An arginine on one of the target's helices offered a long, positively charged side chain to any binder approaching this site, which also included a short glycine-isoleucine-threonine loop. The target was a HigA family addiction module antidote protein from Spirochaetota, possibly a single domain of it, and the binder was a helical miniprotein of 92 residues.

Target sequence: MERKPSHPGELLLEEVMKPCGITVTAAAEALHVSRKQLSELVNQRCILTPEMAVRIGTWTRTSPEMWLGMQNTLSLWEARQQKRQPIQALAACKV

Starting binder: SNLFESLKEEMEEMSEEEQVEIMKDDVDIMANVNGNEADPEDLEKAAAIVAEILKEGETVEDAKELIEEFAERDPEFEKFKEALIDLFEQLQ

Predicted structure:
């Protein structure tokens, strides 16, 4: 995948919070997390954890799997960008 | 229960840089609702003013009055006036 996938924090900010006029302050209260933790998420400075995926999914009536899936897609893309020693593919297993 | 008081208490434990970052996010959201896109420098200045207003005002009504005063003195920040009033109303 050549294009960098969207961070789930961007989706939360741009498609939920901004359209509904919900501040980080109010959203953090609703999600029962610190303002700093939520600010870091919506500014794409931390990963979205499974716990946050459940909280956000409950709050927005969306699936936690959708939120966590976005993060997994991004995290895999970032891993593929890393420079690493070449890894040879495993030969077929012999019984 | 009261987001205004909760935010004031939390800010006492933050550095000035952290205070501005939190307020910048909230100002950005409320400015977007009011159709006022702002460049990052304007957002940072407005956020710093909001952080000071939050420290000085004892109530949401005090904070709204301070916003009116700042807007009268600084035409550059008048465009944020409605967004900032909405921000503090959400904290009630």
């Amino acid at each position: 995948m050549e294009r960098k996938p969207s961070h789930p924090g961007e989706l939360l900010l741009e498609e939920v919070m901004k359209p509904c006029g919900i501040t980080v302050t109010a959203a953090a209260e609703a999600l029962h997390v610190s303002r700093k933790q939520l600010s870091e998420l919506v500014n794409q400075r931390c990963i979205l954890t499974p716990e946050m995926a459940v909280r956000i999914g409950t709050w927005t009536r969306t699936s936690p799997e959708m939120w966590l899936g976005m993060q997994n897609t991004l995290s895999l893309w970032e891993a593929r960008q890393q420079k690493r020693q070449p890894i040879q593919a495993l030969a077929a297993c012999k019984v | 229960s009261n987001l205004f008081e909760s935010l004031k208490e939390e800010m006492e434990e933050m550095s000035e840089e952290e205070q501005v970052e939190i307020m910048k996010d909230d100002v950005d959201i409320m400015a977007n609702v009011n159709g006022n896109e702002a460049d990052p420098e304007d957002l940072e200045k407005a956020a710093a003013i909001v952080a000071e207003i939050l420290k000085e005002g004892e109530t949401v009504e005090d904070a709204k009055e301070l916003i009116e005063e700042f807007a009268e003195r600084d035409p550059e920040f008048e465009k944020f006036k409605e967004a900032l009033i909405d921000l503090f109303e959400q904290l009630q």

All structures and binding outcomes here were predicted by computation, and none was measured.

At the start, binder L7, E10 and I22 lay against that arginine, target R35. Along binder helix 2, D25 and D26 made hydrogen bonds to the target, while I29 rested on target L13, K18 and the G21–T23 loop. Binder Q90 reached the same loop from helix 5. Each step introduced substitutions into the parent sequence, meaning the best binder up to that point.

## Step 1: D25→V

With D25→V, predicted affinity for the target stayed about where it was. Valine gave up the aspartate's hydrogen bonds to target S39 and N43, kept the contact with target V24 and added one with V42. New nonpolar contact may have offset the lost polar bonds. The substitution was not kept.

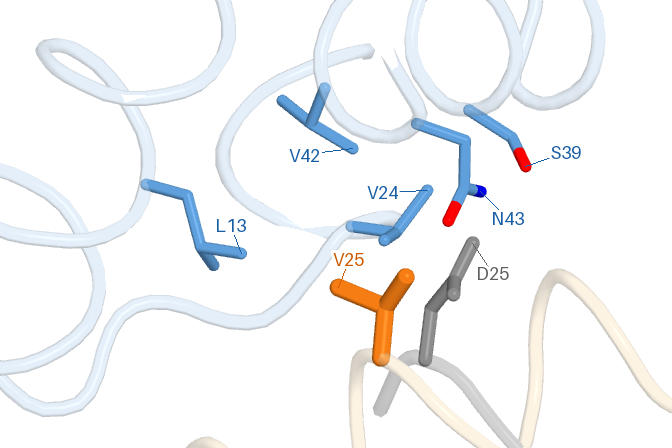
Binder D25→V near target L13, V24, S39, V42 and N43, with the old side chain gray, the new one orange and target residues blue. Throughout, dashed lines are the polar contacts of just the one model drawn; the text counts only contacts that most of the models share.

## Step 2: A47→G

The A47→G mutant was expected to bind much as the parent sequence did. Neither residue at this helix 3 position made a lasting contact with the target. Elsewhere, binder E10 gained hydrogen bonds to the backbone of target R35 and K36, while binder D25 lost its bond to target S39. Alanine stayed.

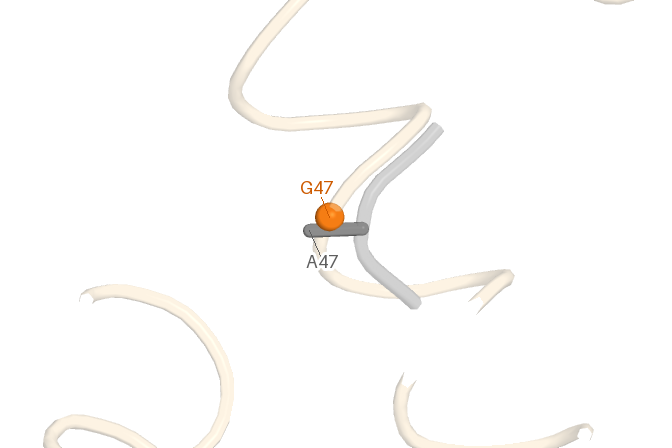
Binder A47→G, with no target residue near enough to be drawn.

## Step 3: I22→M + D25→E + V33→G

Given I22→M + D25→E + V33→G, the model expected improved binding. All three lay on helix 2. Glutamate, one carbon longer than aspartate, kept the hydrogen bonds to target S39 and N43 and added a salt bridge to R35. Binder M22 still lay against that arginine and now hydrogen-bonded to it through its backbone, while G33 only grazed target K18.

Binder D26 also gained a salt bridge to target R35, as binder E10 lost its own. Gathering the arginine onto helix 2 plausibly helped, although no single substitution could be credited. This variant became the parent sequence.

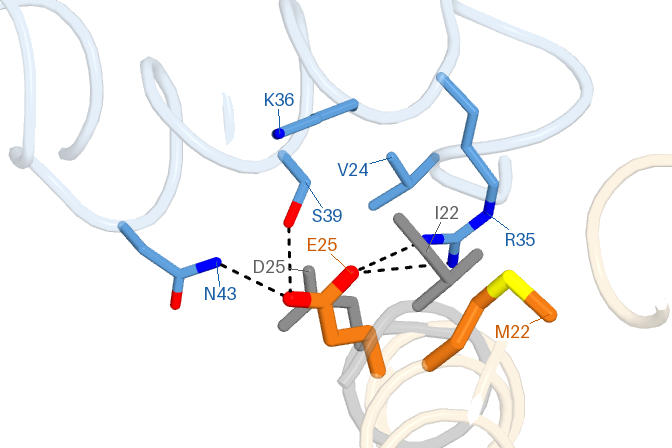
Binder D25→E and I22→M with target V24, R35, K36, S39 and N43.

## Step 4: E10→Q + M22→N + D28→S + L87→K

The predicted affinity of the E10→Q + M22→N + D28→S + L87→K variant came out far behind that of the parent sequence. Binder M22 had lain against target R35, and D28 had formed a salt bridge with target K18, whereas E10 and L87 had been marginal contacts. The variant could not be placed reliably on the target and was dropped. Losing methionine's nonpolar surface was one possible cause among several.

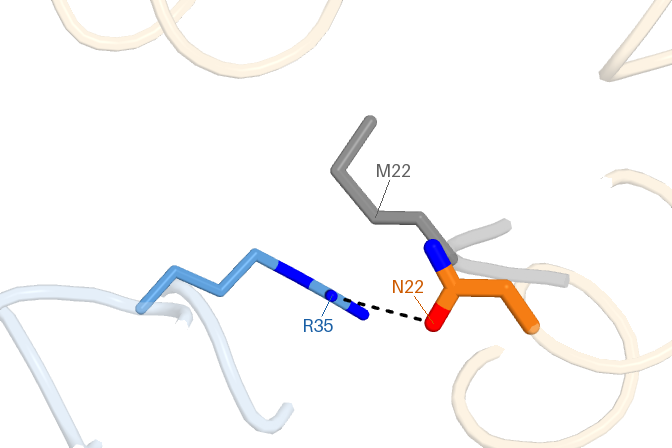
Binder M22→N beside target R35.

## Step 5: L3→T + L7→E + E25→D + L87→H

With L3→T + L7→E + E25→D + L87→H, affinity was predicted to fall sharply. Binder L3 and L7 had touched target E29 and T25, respectively, and L87 had brushed target T23. No dependable binding arrangement emerged. Shortening binder E25 may have broken its bridge to target R35, but the starting design had docked with aspartate there, so making the leucines polar probably contributed. The parent sequence stood.

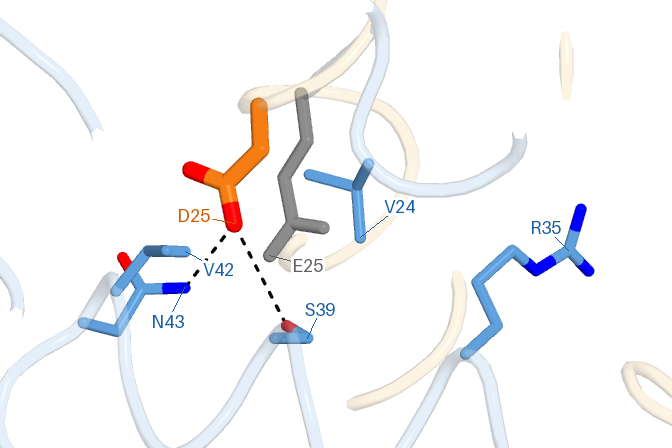
Binder E25→D among target V24, R35, S39, V42 and N43.

## Step 6: E25→Q

The E25→Q mutant was expected to bind far less avidly than the parent sequence. Glutamine kept the hydrogen bond to target N43 and touched V24, but lost the salt bridge to R35 and the bond to S39. Binder Q90 also lost some packing. Because the amide was nearly the same size as the acid, the result suggested that a negative charge within reach of target R35 mattered. Glutamate was retained.

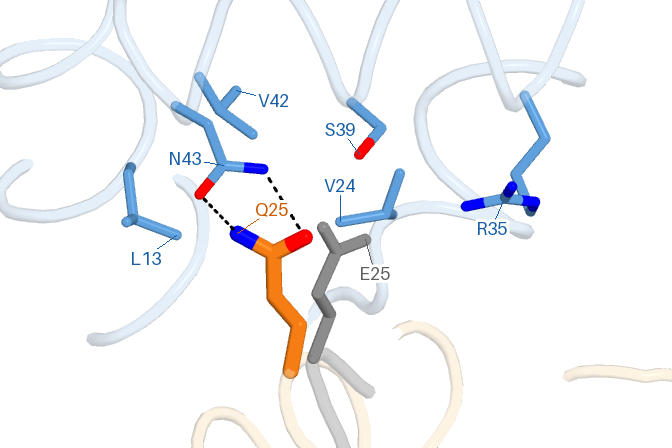
Binder E25→Q with target L13, V24, R35, S39, V42 and N43.

## Step 7: N32→A

Given N32→A, the model expected stronger binding. In the parent sequence, this helix 2 asparagine only skimmed target K18, whereas alanine settled against it, with no contacts changing elsewhere. A methyl group may have suited the lysine's hydrocarbon stem better, and alanine's preference for helices may also have steadied the binder. The substitution was carried forward.

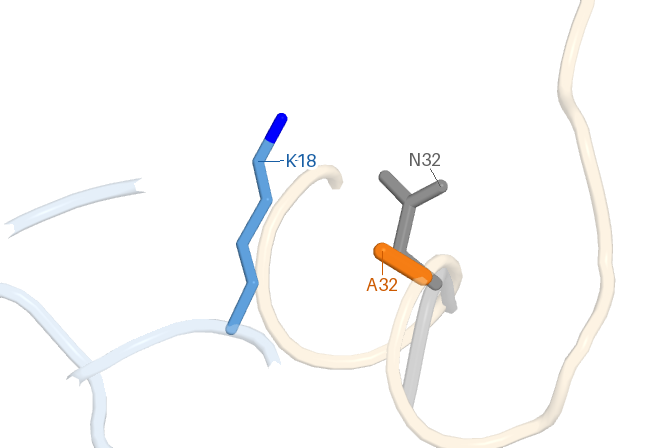
Binder N32→A next to target K18.

## Step 8: D86→N

Set against the parent sequence, the computed affinity of the D86→N variant came out about even. Neither side chain at this helix 5 position held a steady contact with the target, so removing the charge apparently had little to disturb. The parent sequence was unchanged.

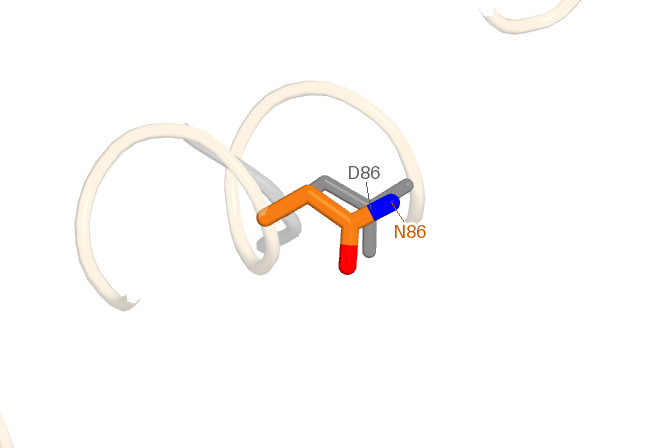
Binder D86→N, with no target residue close enough to show.

## Step 9: Q90→L

With Q90→L, predicted affinity dropped steeply. The glutamine had hydrogen-bonded to the backbone of target G21 and T23 and to the T23 side chain, while resting against T23 and A26. Leucine offered similar bulk without any polar group, and the model found no reliable placement for the variant. Those hydrogen bonds probably anchored helix 5 to the target loop. Glutamine stayed.

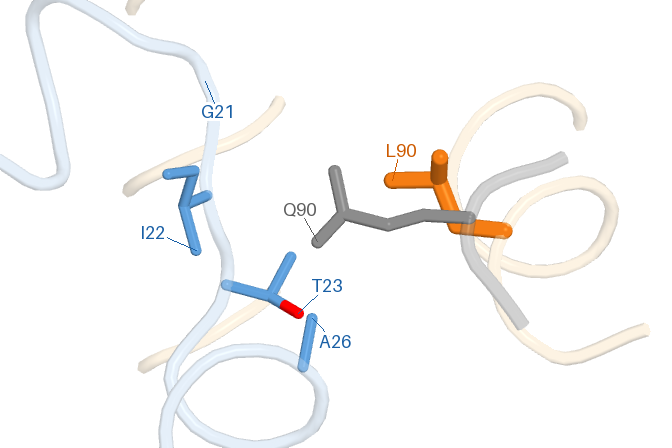
Binder Q90→L with target G21, I22, T23 and A26.

## Step 10: D26→N

The D26→N mutant was expected to bind much more weakly than the parent sequence. Asparagine preserved the contact with target T23 and the hydrogen bonds to T25 and the V24 backbone, but lost the salt bridge to R35. Binder M22 also lost its backbone bond to that arginine, and a regained bridge from binder E10 did not make up the difference. Charge seemed important at this helix 2 position too, and aspartate was retained.

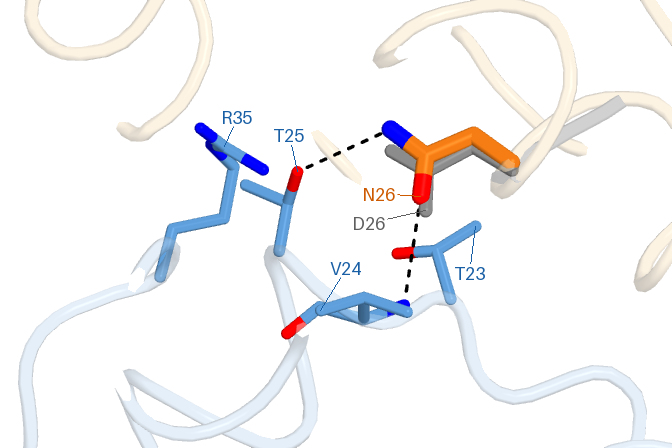
Binder D26→N with target T23, V24, T25 and R35.

## Step 11: L7→W

Given L7→W, the model expected greatly diminished binding. Leucine on helix 1 had made only glancing contact with target T25 and R35. Tryptophan lay against T25 and hydrogen-bonded to it, and binder L87 gained contact with target T23. These added contacts did not explain the decline, though the large ring may have been hard to accommodate. It was not kept.

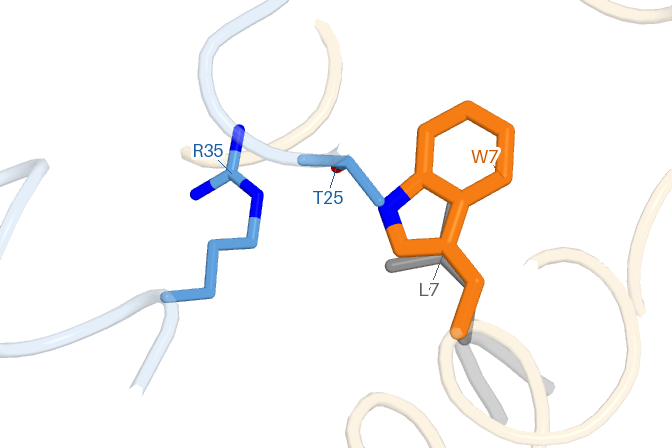
Binder L7→W near target T25 and R35.

## Step 12: L3→F

The modelled affinity of the L3→F variant came out well behind that of the parent sequence. Leucine near the start of helix 1 had fitted against target T25, A26 and E29, and phenylalanine retained only A26 and E29. That small difference hardly accounted for so large a fall, but a rigid, flat ring may have matched the surface less well. Leucine stayed.

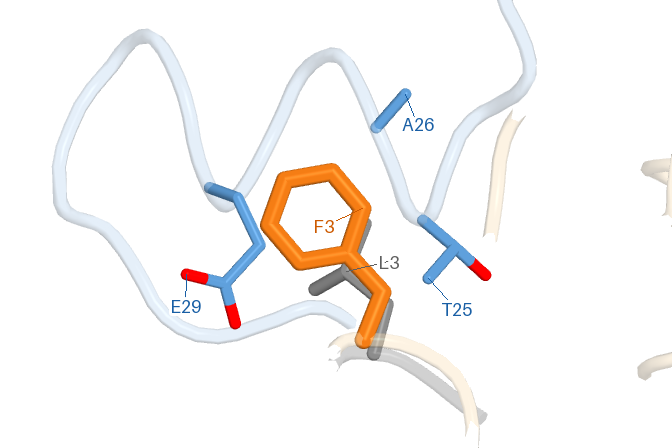
Binder L3→F with target T25, A26 and E29.

## Step 13: M22→W + D26→W + A32→D

With M22→W + D26→W + A32→D, affinity was predicted to decrease greatly. Bulky rings replaced helix 2 residues that had held target R35, removing the charge and hydrogen bonds of binder D26, and an acid replaced the alanine against target K18. The variant had no trustworthy docked structure and was discarded. Losing D26 was a likely cause in light of step 10, but the effects could not be separated.

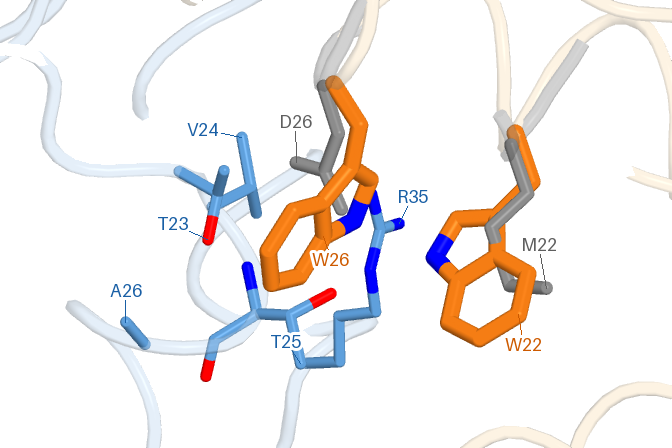
Binder D26→W and M22→W, laid onto the earlier design's pose, with target T23, V24, T25, A26 and R35.

## Step 14: S1→D + L7→F + D26→S

The S1→D + L7→F + D26→S mutant was expected to bind far less avidly than the parent sequence. Binder S1 had just reached target E29, and L7 had lightly touched target T25 and R35. Serine could not reproduce the salt bridge of binder D26, and an acid near target E29 might have been repelled. With the variant's placement uncertain, both explanations remained conjecture. None of the substitutions was kept.

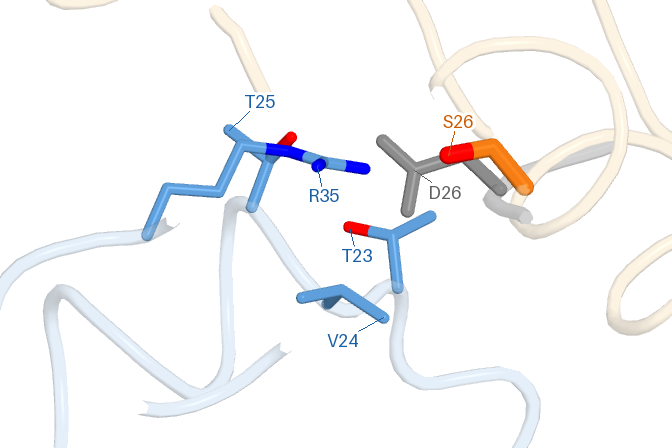
Binder D26→S, overlaid on the earlier design's pose, with target T23, V24, T25 and R35.

## Step 15: E21→A + M30→V + A31→V + D86→N

Given E21→A + M30→V + A31→V + D86→N, the model expected better binding. Binder positions 21 and 31 on helix 2 had no steady target contact before or after. V30 touched target G21 and T23 more lightly than methionine had, and binder N86 just reached G21. Meanwhile, binder G33 gained a backbone-to-backbone hydrogen bond with target K18, and binder D28 lost its salt bridge to that lysine.

Helix 2 may have seated slightly differently, but the cause was unresolved, and D86→N alone had made little difference. All four substitutions entered the parent sequence.

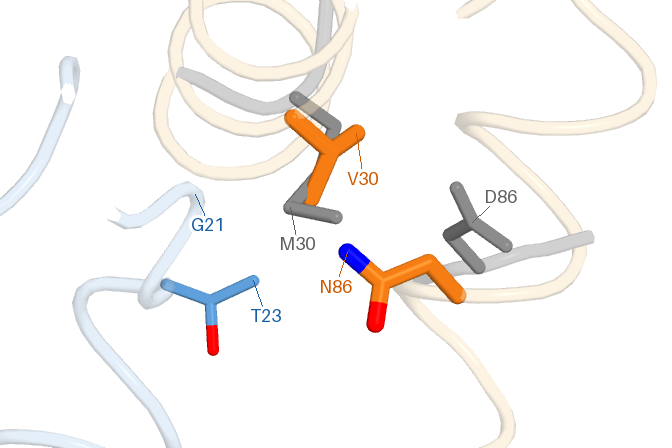
Binder M30→V and D86→N with target G21 and T23.

## Step 16: Q90→Y

The predicted affinity of the Q90→Y variant trailed that of the parent sequence by a wide margin. Tyrosine lost glutamine's hydrogen bonds to target G21 and T23 and its contact with A26, and merely grazed target C20 and G21. As with leucine, the likely problem was the missing amide, a compact group able to donate and accept hydrogen bonds together. Glutamine was retained.

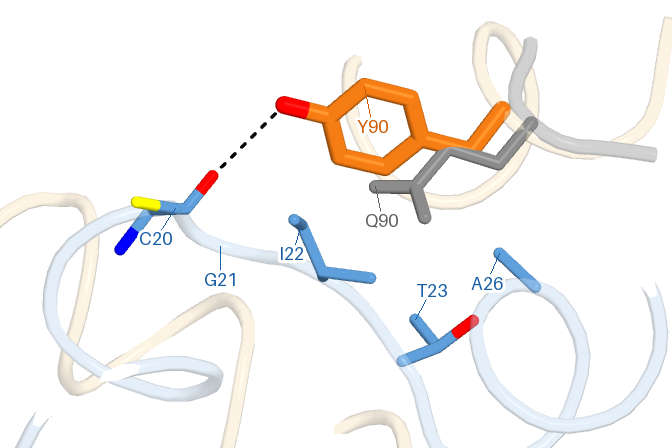
Binder Q90→Y with target C20, G21, I22, T23 and A26.

## Step 17: E10→M + E25→W + D26→E + A32→L

With E10→M + E25→W + D26→E + A32→L, computed affinity fell heavily. Binder E10 had been peripheral, but E25 and D26 had both bridged to target R35, and A32 had rested on target K18. The substitutions removed one bridging acid, lengthened the other and enlarged the alanine, perhaps crowding the face of helix 2. No reliable complex emerged to show which mattered, and the parent sequence stood.

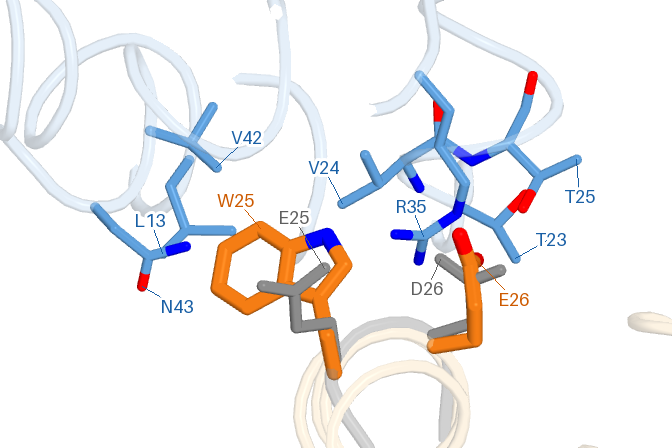
Binder E25→W and D26→E, laid onto the earlier design's pose, with target L13, T23, V24, T25, R35, V42 and N43.

## The resulting design

The best design came from step 15 and carried E21→A + I22→M + D25→E + M30→V + A31→V + N32→A + V33→G + D86→N. It was predicted to bind far better than the starting design, with a confidently modelled interface.

Final binder: SNLFESLKEEMEEMSEEEQVAMMKEDVDIVVAGNGNEADPEDLEKAAAIVAEILKEGETVEDAKELIEEFAERDPEFEKFKEALINLFEQLQ

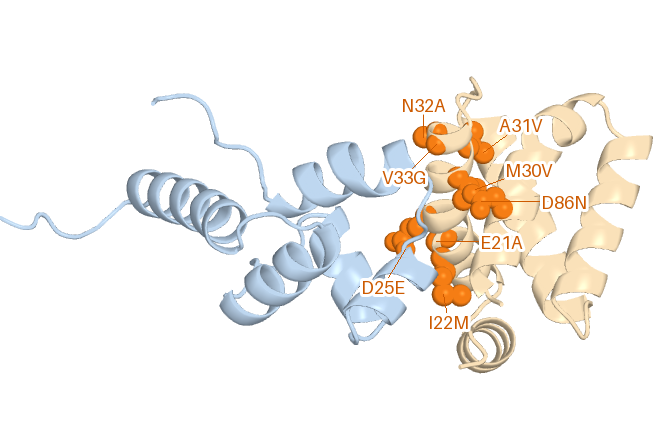
The whole final complex, with the target pale blue, the binder pale orange and side chains that differ from the start as orange spheres.

## What the target wanted

The predictions favored acids on binder helix 2 that could reach target R35. These were glutamate at 25, which also bonded to target S39 and N43, and aspartate at 26, which also bonded to target V24 and T25. Replacing either with its neutral amide was very costly. Binder M22 lay against the same arginine, although its contribution was never isolated.

At the target's G21–T23 loop, the predictions favored glutamine at binder position 90, and against target K18 they preferred alanine to asparagine at binder position 32. Binder G33 added a backbone bond beside it. Aliphatic side chains at binder positions 3, 29 and 91 supplied nonpolar contact, with I29 spanning target L13, M17, K18 and the loop, though neither I29 nor L91 was varied.

The changes to avoid, by these predictions, were neutralizing binder E25 or D26, giving up the amide of Q90, and putting large aromatic rings in place of L3 or L7, even where a ring added contacts.